# Mutating a minibinder against a Listeria DUF1643 domain-containing protein

Target sequence: MSEIVERKIAVEFEENRKYRYSWSISYESDSSLPHDLLVIMMNPSKADESGPDRTIKKIMDWNKDKRLCENSSYKSIIIMNISPLVETDSKKALNVFIKNEIPCDILKGNLSKLACEISEVKNIIIAWGIIGDKIFREVLEKYPNNEQVKCLVSALKEKVSARYVKCLEMNETTTTFRHPRRAWEDDKKENFIKTVEQEDFPALYGDQK

Starting binder, 74 residues: MSESSPYRLRLESEDGSYFRFRFFRDDNEVLVPARVERDGNTLVVFLRFPSSVSEDDLDEITARIETEVLERLA

Predicted starting complex, target first:
């Protein structure tokens, strides 16, 4: 007896695919909004001859192995980023951001879409790494009165308070959320997502002494 | 940890937003229909696989078809 397996992929690009606002996958035919899981990373990467984005593949594999939700797999995942720039080299991506080379309307649109998605979902993993943390801090420092930034901050704080924000692993040295390429390097079965507390998120709440 | 044998994926036909891909591995041949919708800057790809396709192959084929569709609709 043969069953049909369905997959739905949605990708939102801008400016001839130089920017990507989101990538999502749904594992069931009746995949309505909101998505089950939002993963927030630093910036999208290019696919190359070696196949799909390896970071996305890792997240999909962890979900299949029930490492992202106790005894279950999410039925849909949306991937978004602090920066919408498609760039594999993370140092170059940071440099483009610091130099304000991303058009304002594109950056504003990305932040608005991100804030909206954060407000809609109950499960959020932040995994943007040290460089993503720097980009996030730059956003808050450069645009403190921007409406989209205010919405993003408010949505994040609300979800942290509701205990809906998690991470794969903390970088204890820098107090940042590890990126999937660095998280769970020993790949033990006891590795499991952790709930983010205010003290885990100094970029959002500030250093407290 | 087992390694996959080589596979081929070939676009057989394209009719507007409907694509038919053929996947070949180990003398097995499977038709994978893909339907594409465009909503502004969002591209949505719907895939249907027979359950005979392994879970590891599902992810690989999904990624390849997404890439192929994106390239052709650029």
């Amino acid at each position: 007896m043969s069953e049909i397996v369905e997959r739905k992929i949605a990708v939102e690009f801008e400016e001839n695919r130089k920017y990507r606002y989101s990538w999502s996958i749904s594992y069931e035919s009746d995949s309505s909004l909101p998505h089950d899981l939002l993963v927030i990373m630093m910036n999208p990467s290019k696919a190359d001859e070696s196949g799909p984005d390896r970071t996305i593949k890792k997240i999909m594999d962890w979900n299949k192995d029930k490492r992202l939700c106790e005894n279950s797999s999410y039925k849909s995942i949306i991937i978004m980023n602090i920066s919408p720039l498609v760039e594999t080299d993370s140092k170059k991506a940071l440099n483009v951001f610091i130099k304000n080379e991303i058009p304002c309307d594109i950056l504003k649109g990305n932040l608005s879409k991100l804030a909206c998605e954060i407000s809609e979902v109950k499960n959020i993993i932040i995994a943007w790494g040290i460089i993503g943390d720097k980009i996030f801090r730059e956003v808050l420092e450069k645009y403190p009165n921007n409406e989209q930034v205010k919405c993003l901050v408010s949505a994040l704080k609300e979800k942290v308070s509701a205990r809906y924000v998690k991470c794969l692993e903390m970088n204890e040295t820098t107090t940042t959320f590890r990126h999937p390429r660095r998280a769970w390097e020993d790949d033990k079965k006891e590795n499991f997502i952790k709930t983010v507390e205010q003290e885990d998120f100094p970029a959002l709440y500030g250093d407290q002494k | 940890m087992s390694e996959s044998s080589p596979y081929r994926l070939r676009l057989e036909s394209e009719d507007g937003s409907y694509f038919r891909f053929r996947f070949f591995r180990d003398d097995n041949e499977v038709l994978v229909p893909a339907r594409v919708e465009r909503d502004g800057n969002t591209l949505v790809v719907f895939l249907r696989f027979p359950s005979s396709v392994s879970e590891d192959d599902l992810d690989e084929i999904t990624a390849r078809i997404e890439t192929e569709v994106l390239e052709r609709l650029a």

The site has two parts. The target's Glu3 to Phe13 stretch pairs, backbone to backbone, with binder residues 41 to 51, the fourth strand and its flanking loops. Alongside, the binder's helix covers the target's Ile9, Trp23, Pro52 and Met60, a nonpolar patch near the charged Asp61 and Lys64.

All structures and outcomes here come from computation, with no laboratory measurement behind them. Each step mutates the template, meaning the best binder so far.

## Step 1: aspartate 59 to threonine

What does threonine do at this helix position?

Result: It brings a large predicted loss. Asp59 rests against the target's Met60 and forms a salt bridge with its Lys64, despite the nearby Asp61. The variant cannot be placed reliably; threonine's branched shape may suit this helical site poorly.

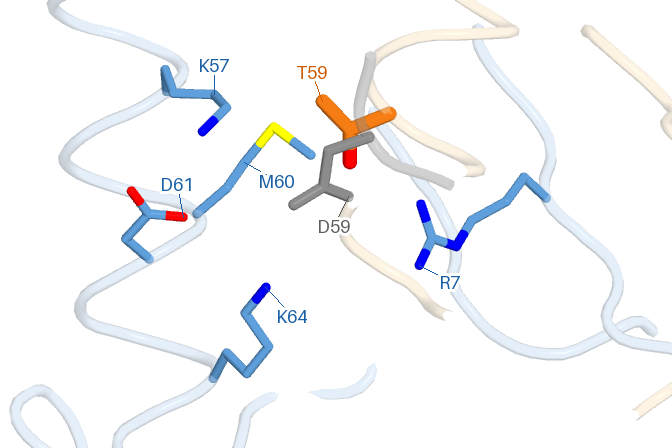
Aspartate 59 to threonine on the template's pose, with the old side chain gray, the new one orange, and target residues including Met60, Asp61 and Lys64 blue. Here and below, any dashes link polar atoms that lie close in one sampled model; the text goes by what most predictions agree on, which may be fewer bonds.

## Step 2: phenylalanine 49 to tryptophan, alanine 63 to phenylalanine, glutamate 71 to tryptophan

How does the interface take three larger, aromatic side chains?

Result: The variant ranks lower. Trp49 keeps the old contacts with the target's Val5 and Arg7. Phe63 reaches beyond the target's Pro52 to Trp23, Ile56, Lys57 and Met60, and Trp71 meets its Asp48. These added contacts do not explain the loss.

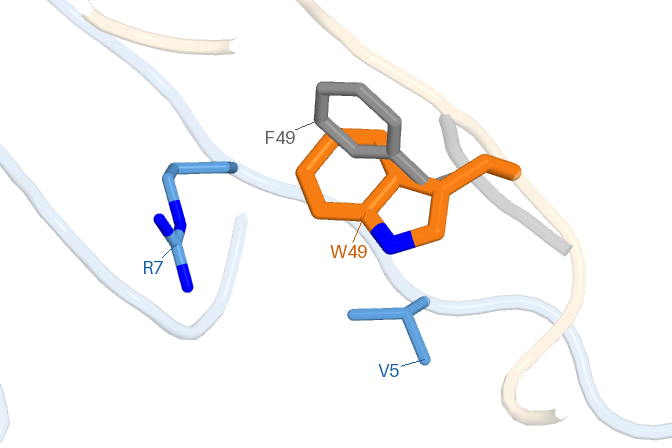
Phenylalanine 49 to tryptophan, beside target Val5 and Arg7.

## Step 3: valine 45 to proline, aspartate 59 to glutamate

What follows from proline in the strand and a longer acid in the helix?

Result: A much weaker binder is expected, with no dependable pose. Val45 makes a backbone hydrogen bond with the target's Ile9. Proline lacks an amide hydrogen and probably disrupts that pairing, though Glu59 may contribute.

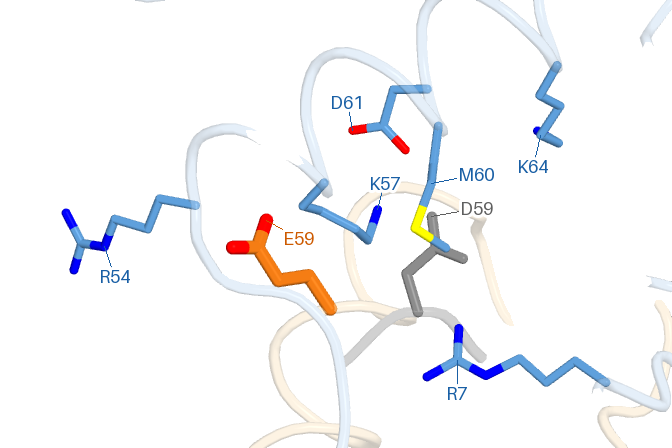
Aspartate 59 to glutamate, near target Met60, Asp61 and Lys64.

## Step 4: asparagine 41 to glutamine, phenylalanine 49 to leucine, threonine 62 to proline

What if loop, strand and helix change together?

Result: The combination is predicted to be severely damaging, leaving the binder's position uncertain. In the template, these residues touch the target's Phe13 and Glu14, Val5 and Arg7, and Ile9, respectively. A helix-breaking proline is a plausible cause, but is not tested alone.

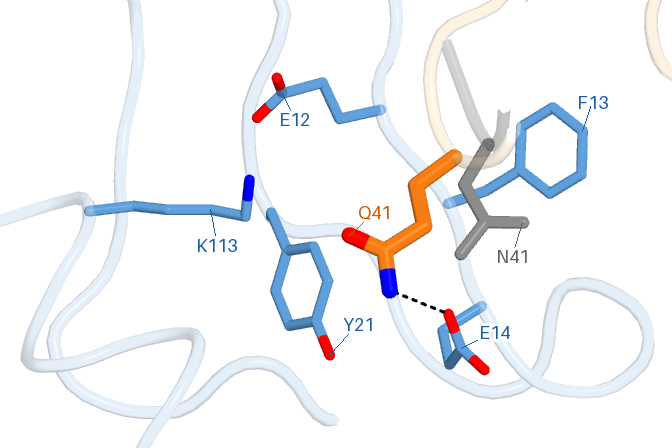
Asparagine 41 to glutamine, near target Glu12, Phe13 and Glu14.

## Step 5: alanine 63 to leucine

How does leucine fare facing the nonpolar patch?

Result: This is a predicted gain, and Leu63 enters the template. Alanine touches only the target's Pro52, while leucine also reaches its Trp23, Lys57 and Met60. Burying more of the patch probably explains the gain, even though the binder's Glu66 loses its hydrogen bond to the target's Trp23.

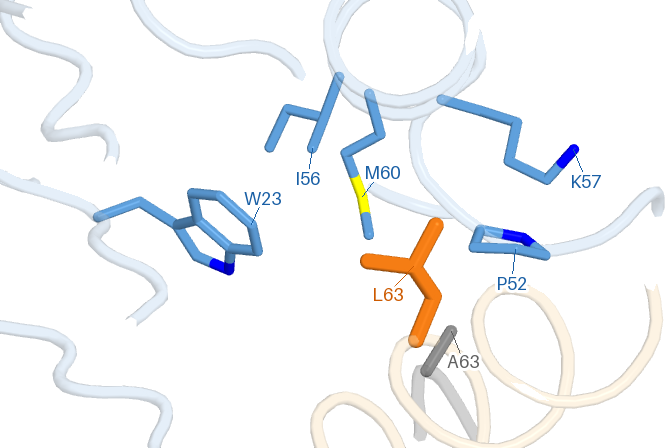
Alanine 63 to leucine, among target Trp23, Pro52, Ile56, Lys57 and Met60.

## Step 6: phenylalanine 49 to tyrosine, aspartate 59 to asparagine, alanine 74 to glutamine

What do three uncharged polar replacements do?

Result: The ranking hardly moves, so the template stays. Tyr49 preserves phenylalanine's contacts. Asn59 trades salt bridges with the target's Arg7 and Lys64 for hydrogen bonds to its Arg7, Asp61 and Met60 backbone. Gln74 keeps contact with the target's Arg17 but leaves its Phe13.

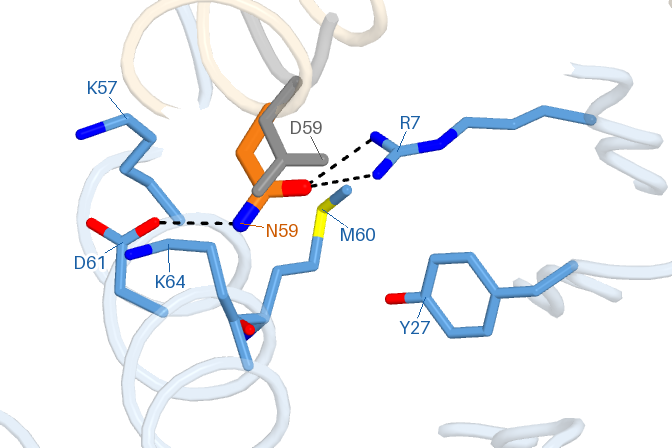
Aspartate 59 to asparagine, near target Arg7, Met60, Asp61 and Lys64.

## Step 7: leucine 47 to glycine

What happens without this strand side chain?

Result: The design ranks far lower and has no reliable pose. Leu47 pairs with the backbone of the target's Arg7 and leans on its Ile9. Glycine removes that packing and probably makes the strand too flexible.

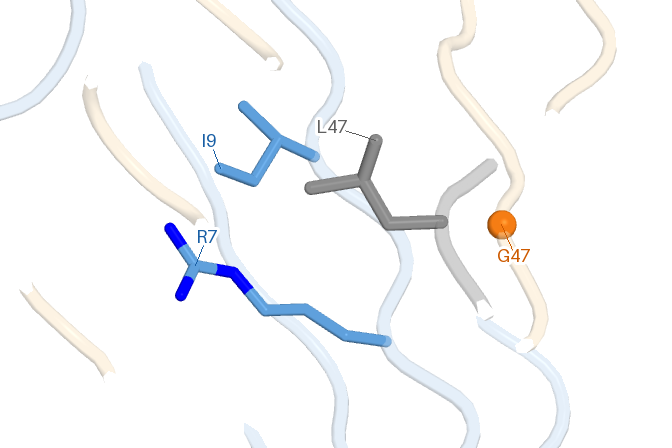
Leucine 47 to glycine, beside target Arg7 and Ile9.

## Step 8: phenylalanine 49 to tryptophan, leucine 58 to asparagine, threonine 62 to glutamate

How does the target's strand receive a bigger ring, an amide and an acid?

Result: The predicted loss is large, and no clear pose emerges. The original residues together cover the target's Val5, Arg7 and Ile9. An amide and a charge may be costly to bury there, but no single mutation can be blamed.

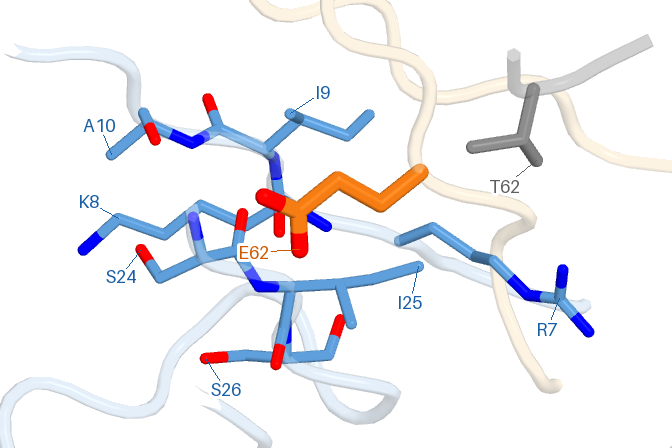
Threonine 62 to glutamate on the template's pose, near target Arg7, Ile9 and Ile25.

## Step 9: leucine 47 to phenylalanine, glutamate 60 to leucine, glutamate 71 to proline

What if the strand gains a ring and the helix loses two acids?

Result: These mutations are expected to hurt. Phe47 keeps the backbone pairing and adds packing against the target's Arg7. Leu60 loses glutamate's glancing contact with the target's Pro52 and Lys57, while position 71 still only grazes its Arg17. The contacts offer little explanation, though proline may distort the helix end.

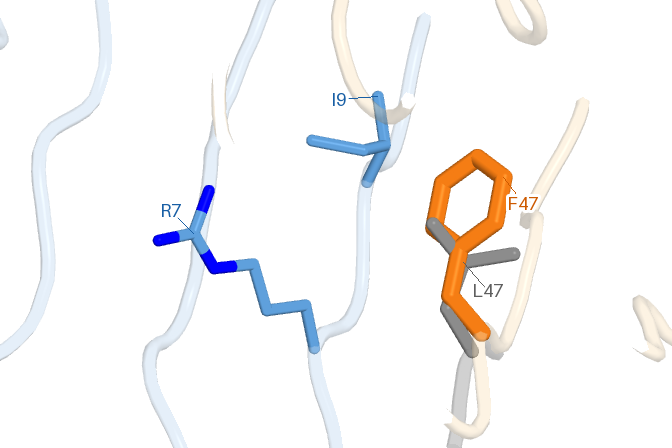
Leucine 47 to phenylalanine, beside target Arg7 and Ile9.

## Step 10: phenylalanine 46 to tyrosine, glutamate 66 to lysine, leucine 70 to valine

What comes of a charge reversal with two milder changes?

Result: The variant ranks far lower, and its pose shifts. Tyr46 still touches the target's Lys8. Lys66 leaves the target's Ile9 and Val11 for a salt bridge with its Asp48, and Val70 leaves the target's Phe13 and Arg17 for its Glu49. Abandoning those nonpolar contacts may outweigh the new bridge.

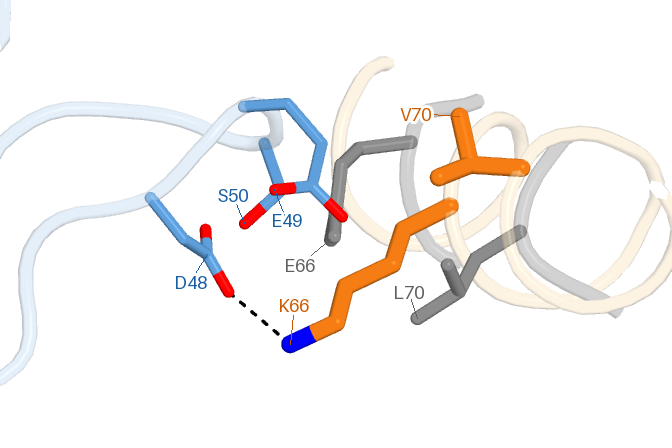
Glutamate 66 to lysine and leucine 70 to valine, with the old binder overlaid on the new pose, near target Asp48, Glu49 and Ser50.

## Step 11: valine 45 to phenylalanine, aspartate 59 to asparagine

How does Asn59 fare with a different partner mutation?

Result: A stronger binder is expected, and both mutations join the template. Phe45 keeps the backbone bond to the target's Ile9 and now packs against it too. Asn59 again hydrogen bonds to the target's Arg7, Asp61 and Met60 backbone, removing a like-charge pairing with Asp61. Both look useful, but neither is isolated.

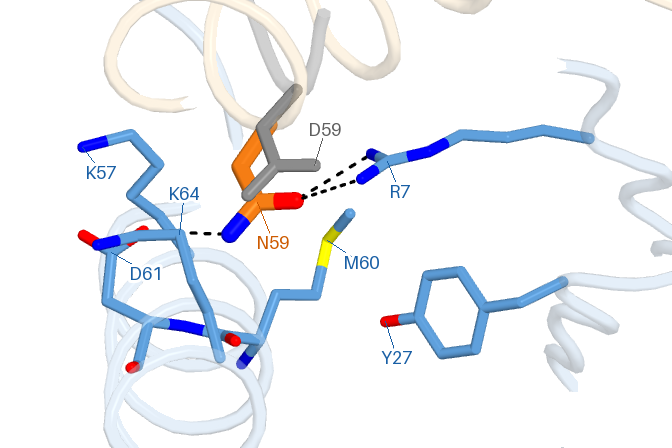
Aspartate 59 to asparagine, among target Arg7, Lys57, Met60 and Asp61.

## Step 12: phenylalanine 45 to proline

What does proline alone do here?

Result: It is predicted to be highly damaging, and the binder cannot be positioned with confidence. Phe45 both packs and pairs with the target's Ile9. Since the smaller valine also supports a pose, disrupted backbone pairing is the likelier cause.

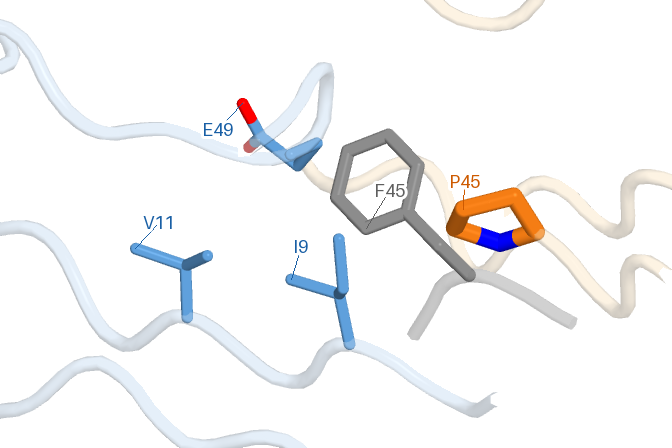
Phenylalanine 45 to proline, near target Ile9, Val11 and Glu49.

## Step 13: phenylalanine 49 to isoleucine, glutamate 66 to leucine, alanine 74 to aspartate

What do two aliphatic residues and a terminal acid bring?

Result: The set is predicted to be advantageous and is carried forward. Ile49 keeps the backbone bond to the target's Val5 but gives up the ring's packing. Leu66 covers the target's Ile9 and Trp23 without glutamate's hydrogen bond, and Asp74, like alanine, only skims its Arg17. Removing a charge from the nonpolar patch may help, although the credit cannot be divided.

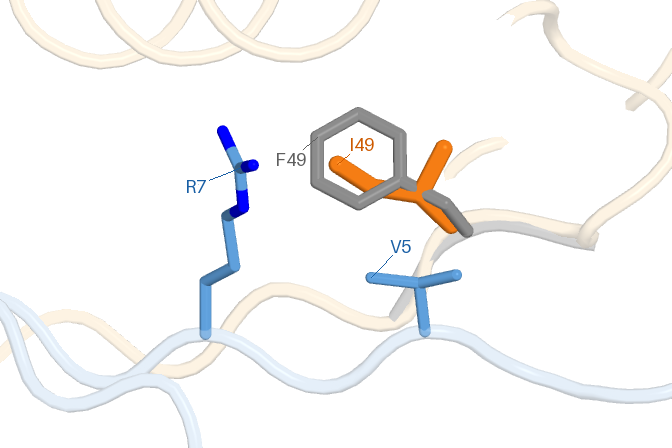
Phenylalanine 49 to isoleucine, beside target Val5 and Arg7.

## Step 14: leucine 43 to threonine

How does a small polar residue fare in the strand?

Result: It is predicted to be tolerated, with no clear gain, and the template stands. Either residue pairs with the target's Val11 through the backbone, which probably explains the indifference.

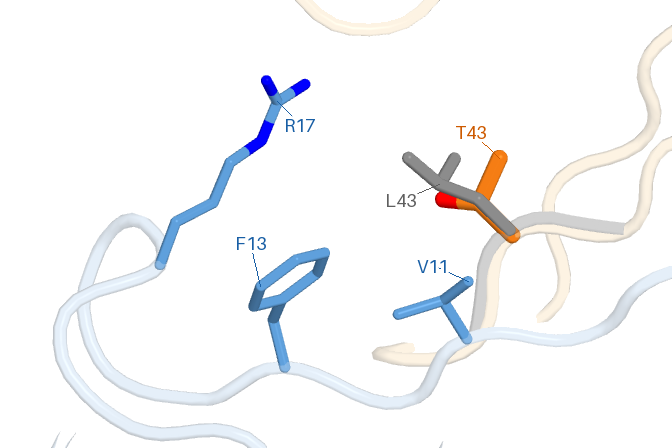
Leucine 43 to threonine, near target Val11, Phe13 and Arg17.

## Step 15: valine 44 to isoleucine, serine 51 to glycine

What if one side chain grows and another disappears?

Result: The variant ranks about level and is not kept. Ile44 lies against the target's Lys8 as valine does. Gly51 loses serine's other contacts with the target's Glu3 but retains the backbone pairing, which may suffice.

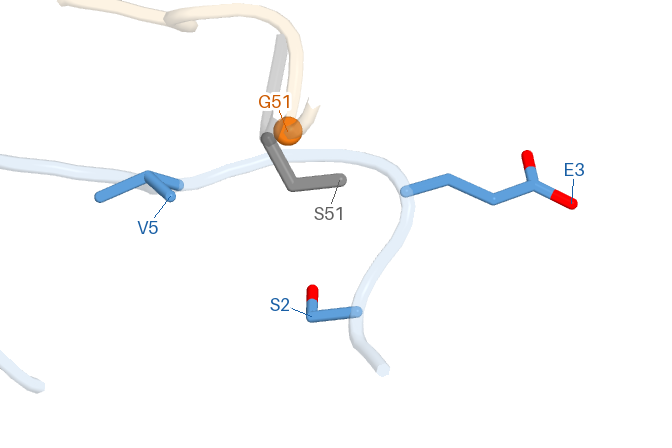
Serine 51 to glycine, near target Ser2, Glu3 and Val5.

## Step 16: leucine 58 to methionine

What does a longer, more flexible side chain do?

Result: Little change is predicted, and Leu58 stays. Met58 keeps the hydrogen bond from its backbone to the target's Arg7 and reaches the target's Val5. The binder's Thr62 meanwhile stops packing against that arginine, perhaps offsetting the new contact.

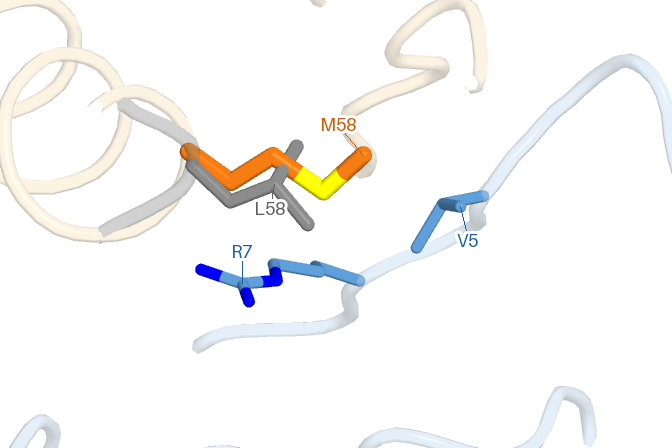
Leucine 58 to methionine, beside target Val5 and Arg7.

## Step 17: leucine 43 to threonine, glutamate 55 to alanine

What if Thr43 comes with one acid fewer in the helix?

Result: The pair is predicted to be neutral and is not adopted. Thr43 again pairs with the target's Val11, and position 55 only brushes the target's Lys64 with either side chain.

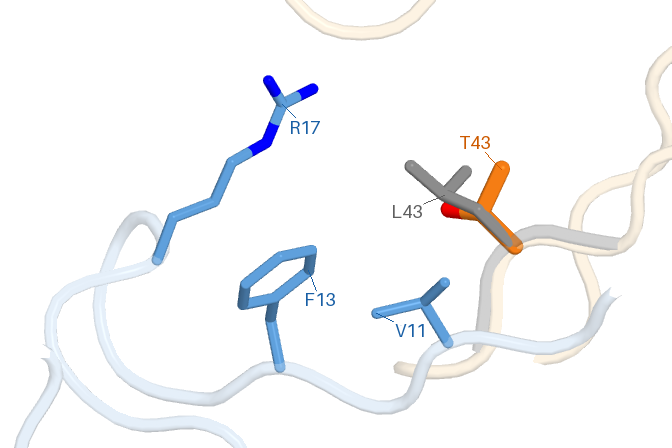
Leucine 43 to threonine, beside target Val11, Phe13 and Arg17.

## The final design

The best design, from step 13, ranks far higher than the start. It carries Phe45, Ile49, Asn59, Leu63, Leu66 and Asp74.

Final sequence: MSESSPYRLRLESEDGSYFRFRFFRDDNEVLVPARVERDGNTLVFFLRIPSSVSEDDLNEITLRILTEVLERLD

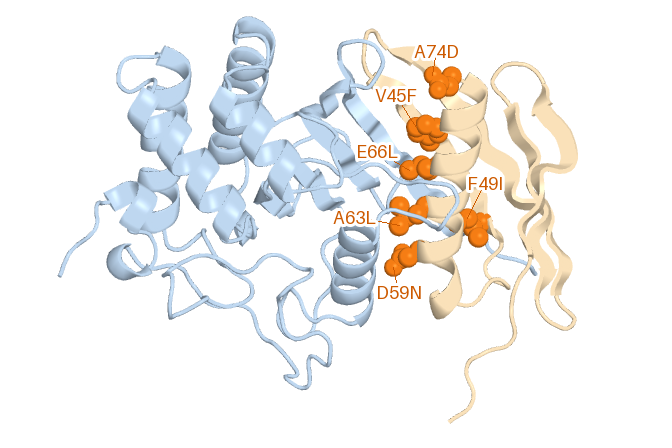
The final complex, with the target pale blue, the binder pale orange and the mutated side chains as orange spheres.

## What this target wants

The predictions favor an intact binder strand, with positions 41, 43, 45, 47, 49 and 51 pairing along the target's backbone from Phe13 to Glu3. Side chains can vary at 43, 49 and 51, while the best design has nonpolar phenylalanine at 45 and leucine at 47.

On the binder's helix, leucine at 63 has the clearest support, covering the target's patch around Trp23, Pro52 and Met60. Evidence from combined mutations also favors leucine at 66 and 70, threonine at 62, and asparagine at 59, where a neutral amide can bond to both the target's Arg7 and its Asp61.

The predictions disfavor proline at binder position 45, glycine at 47 and threonine at 59. Helix prolines, glutamate at 62 and lysine at 66 are also suspect, though seen only in combinations. Extra contacts alone do not ensure a predicted gain.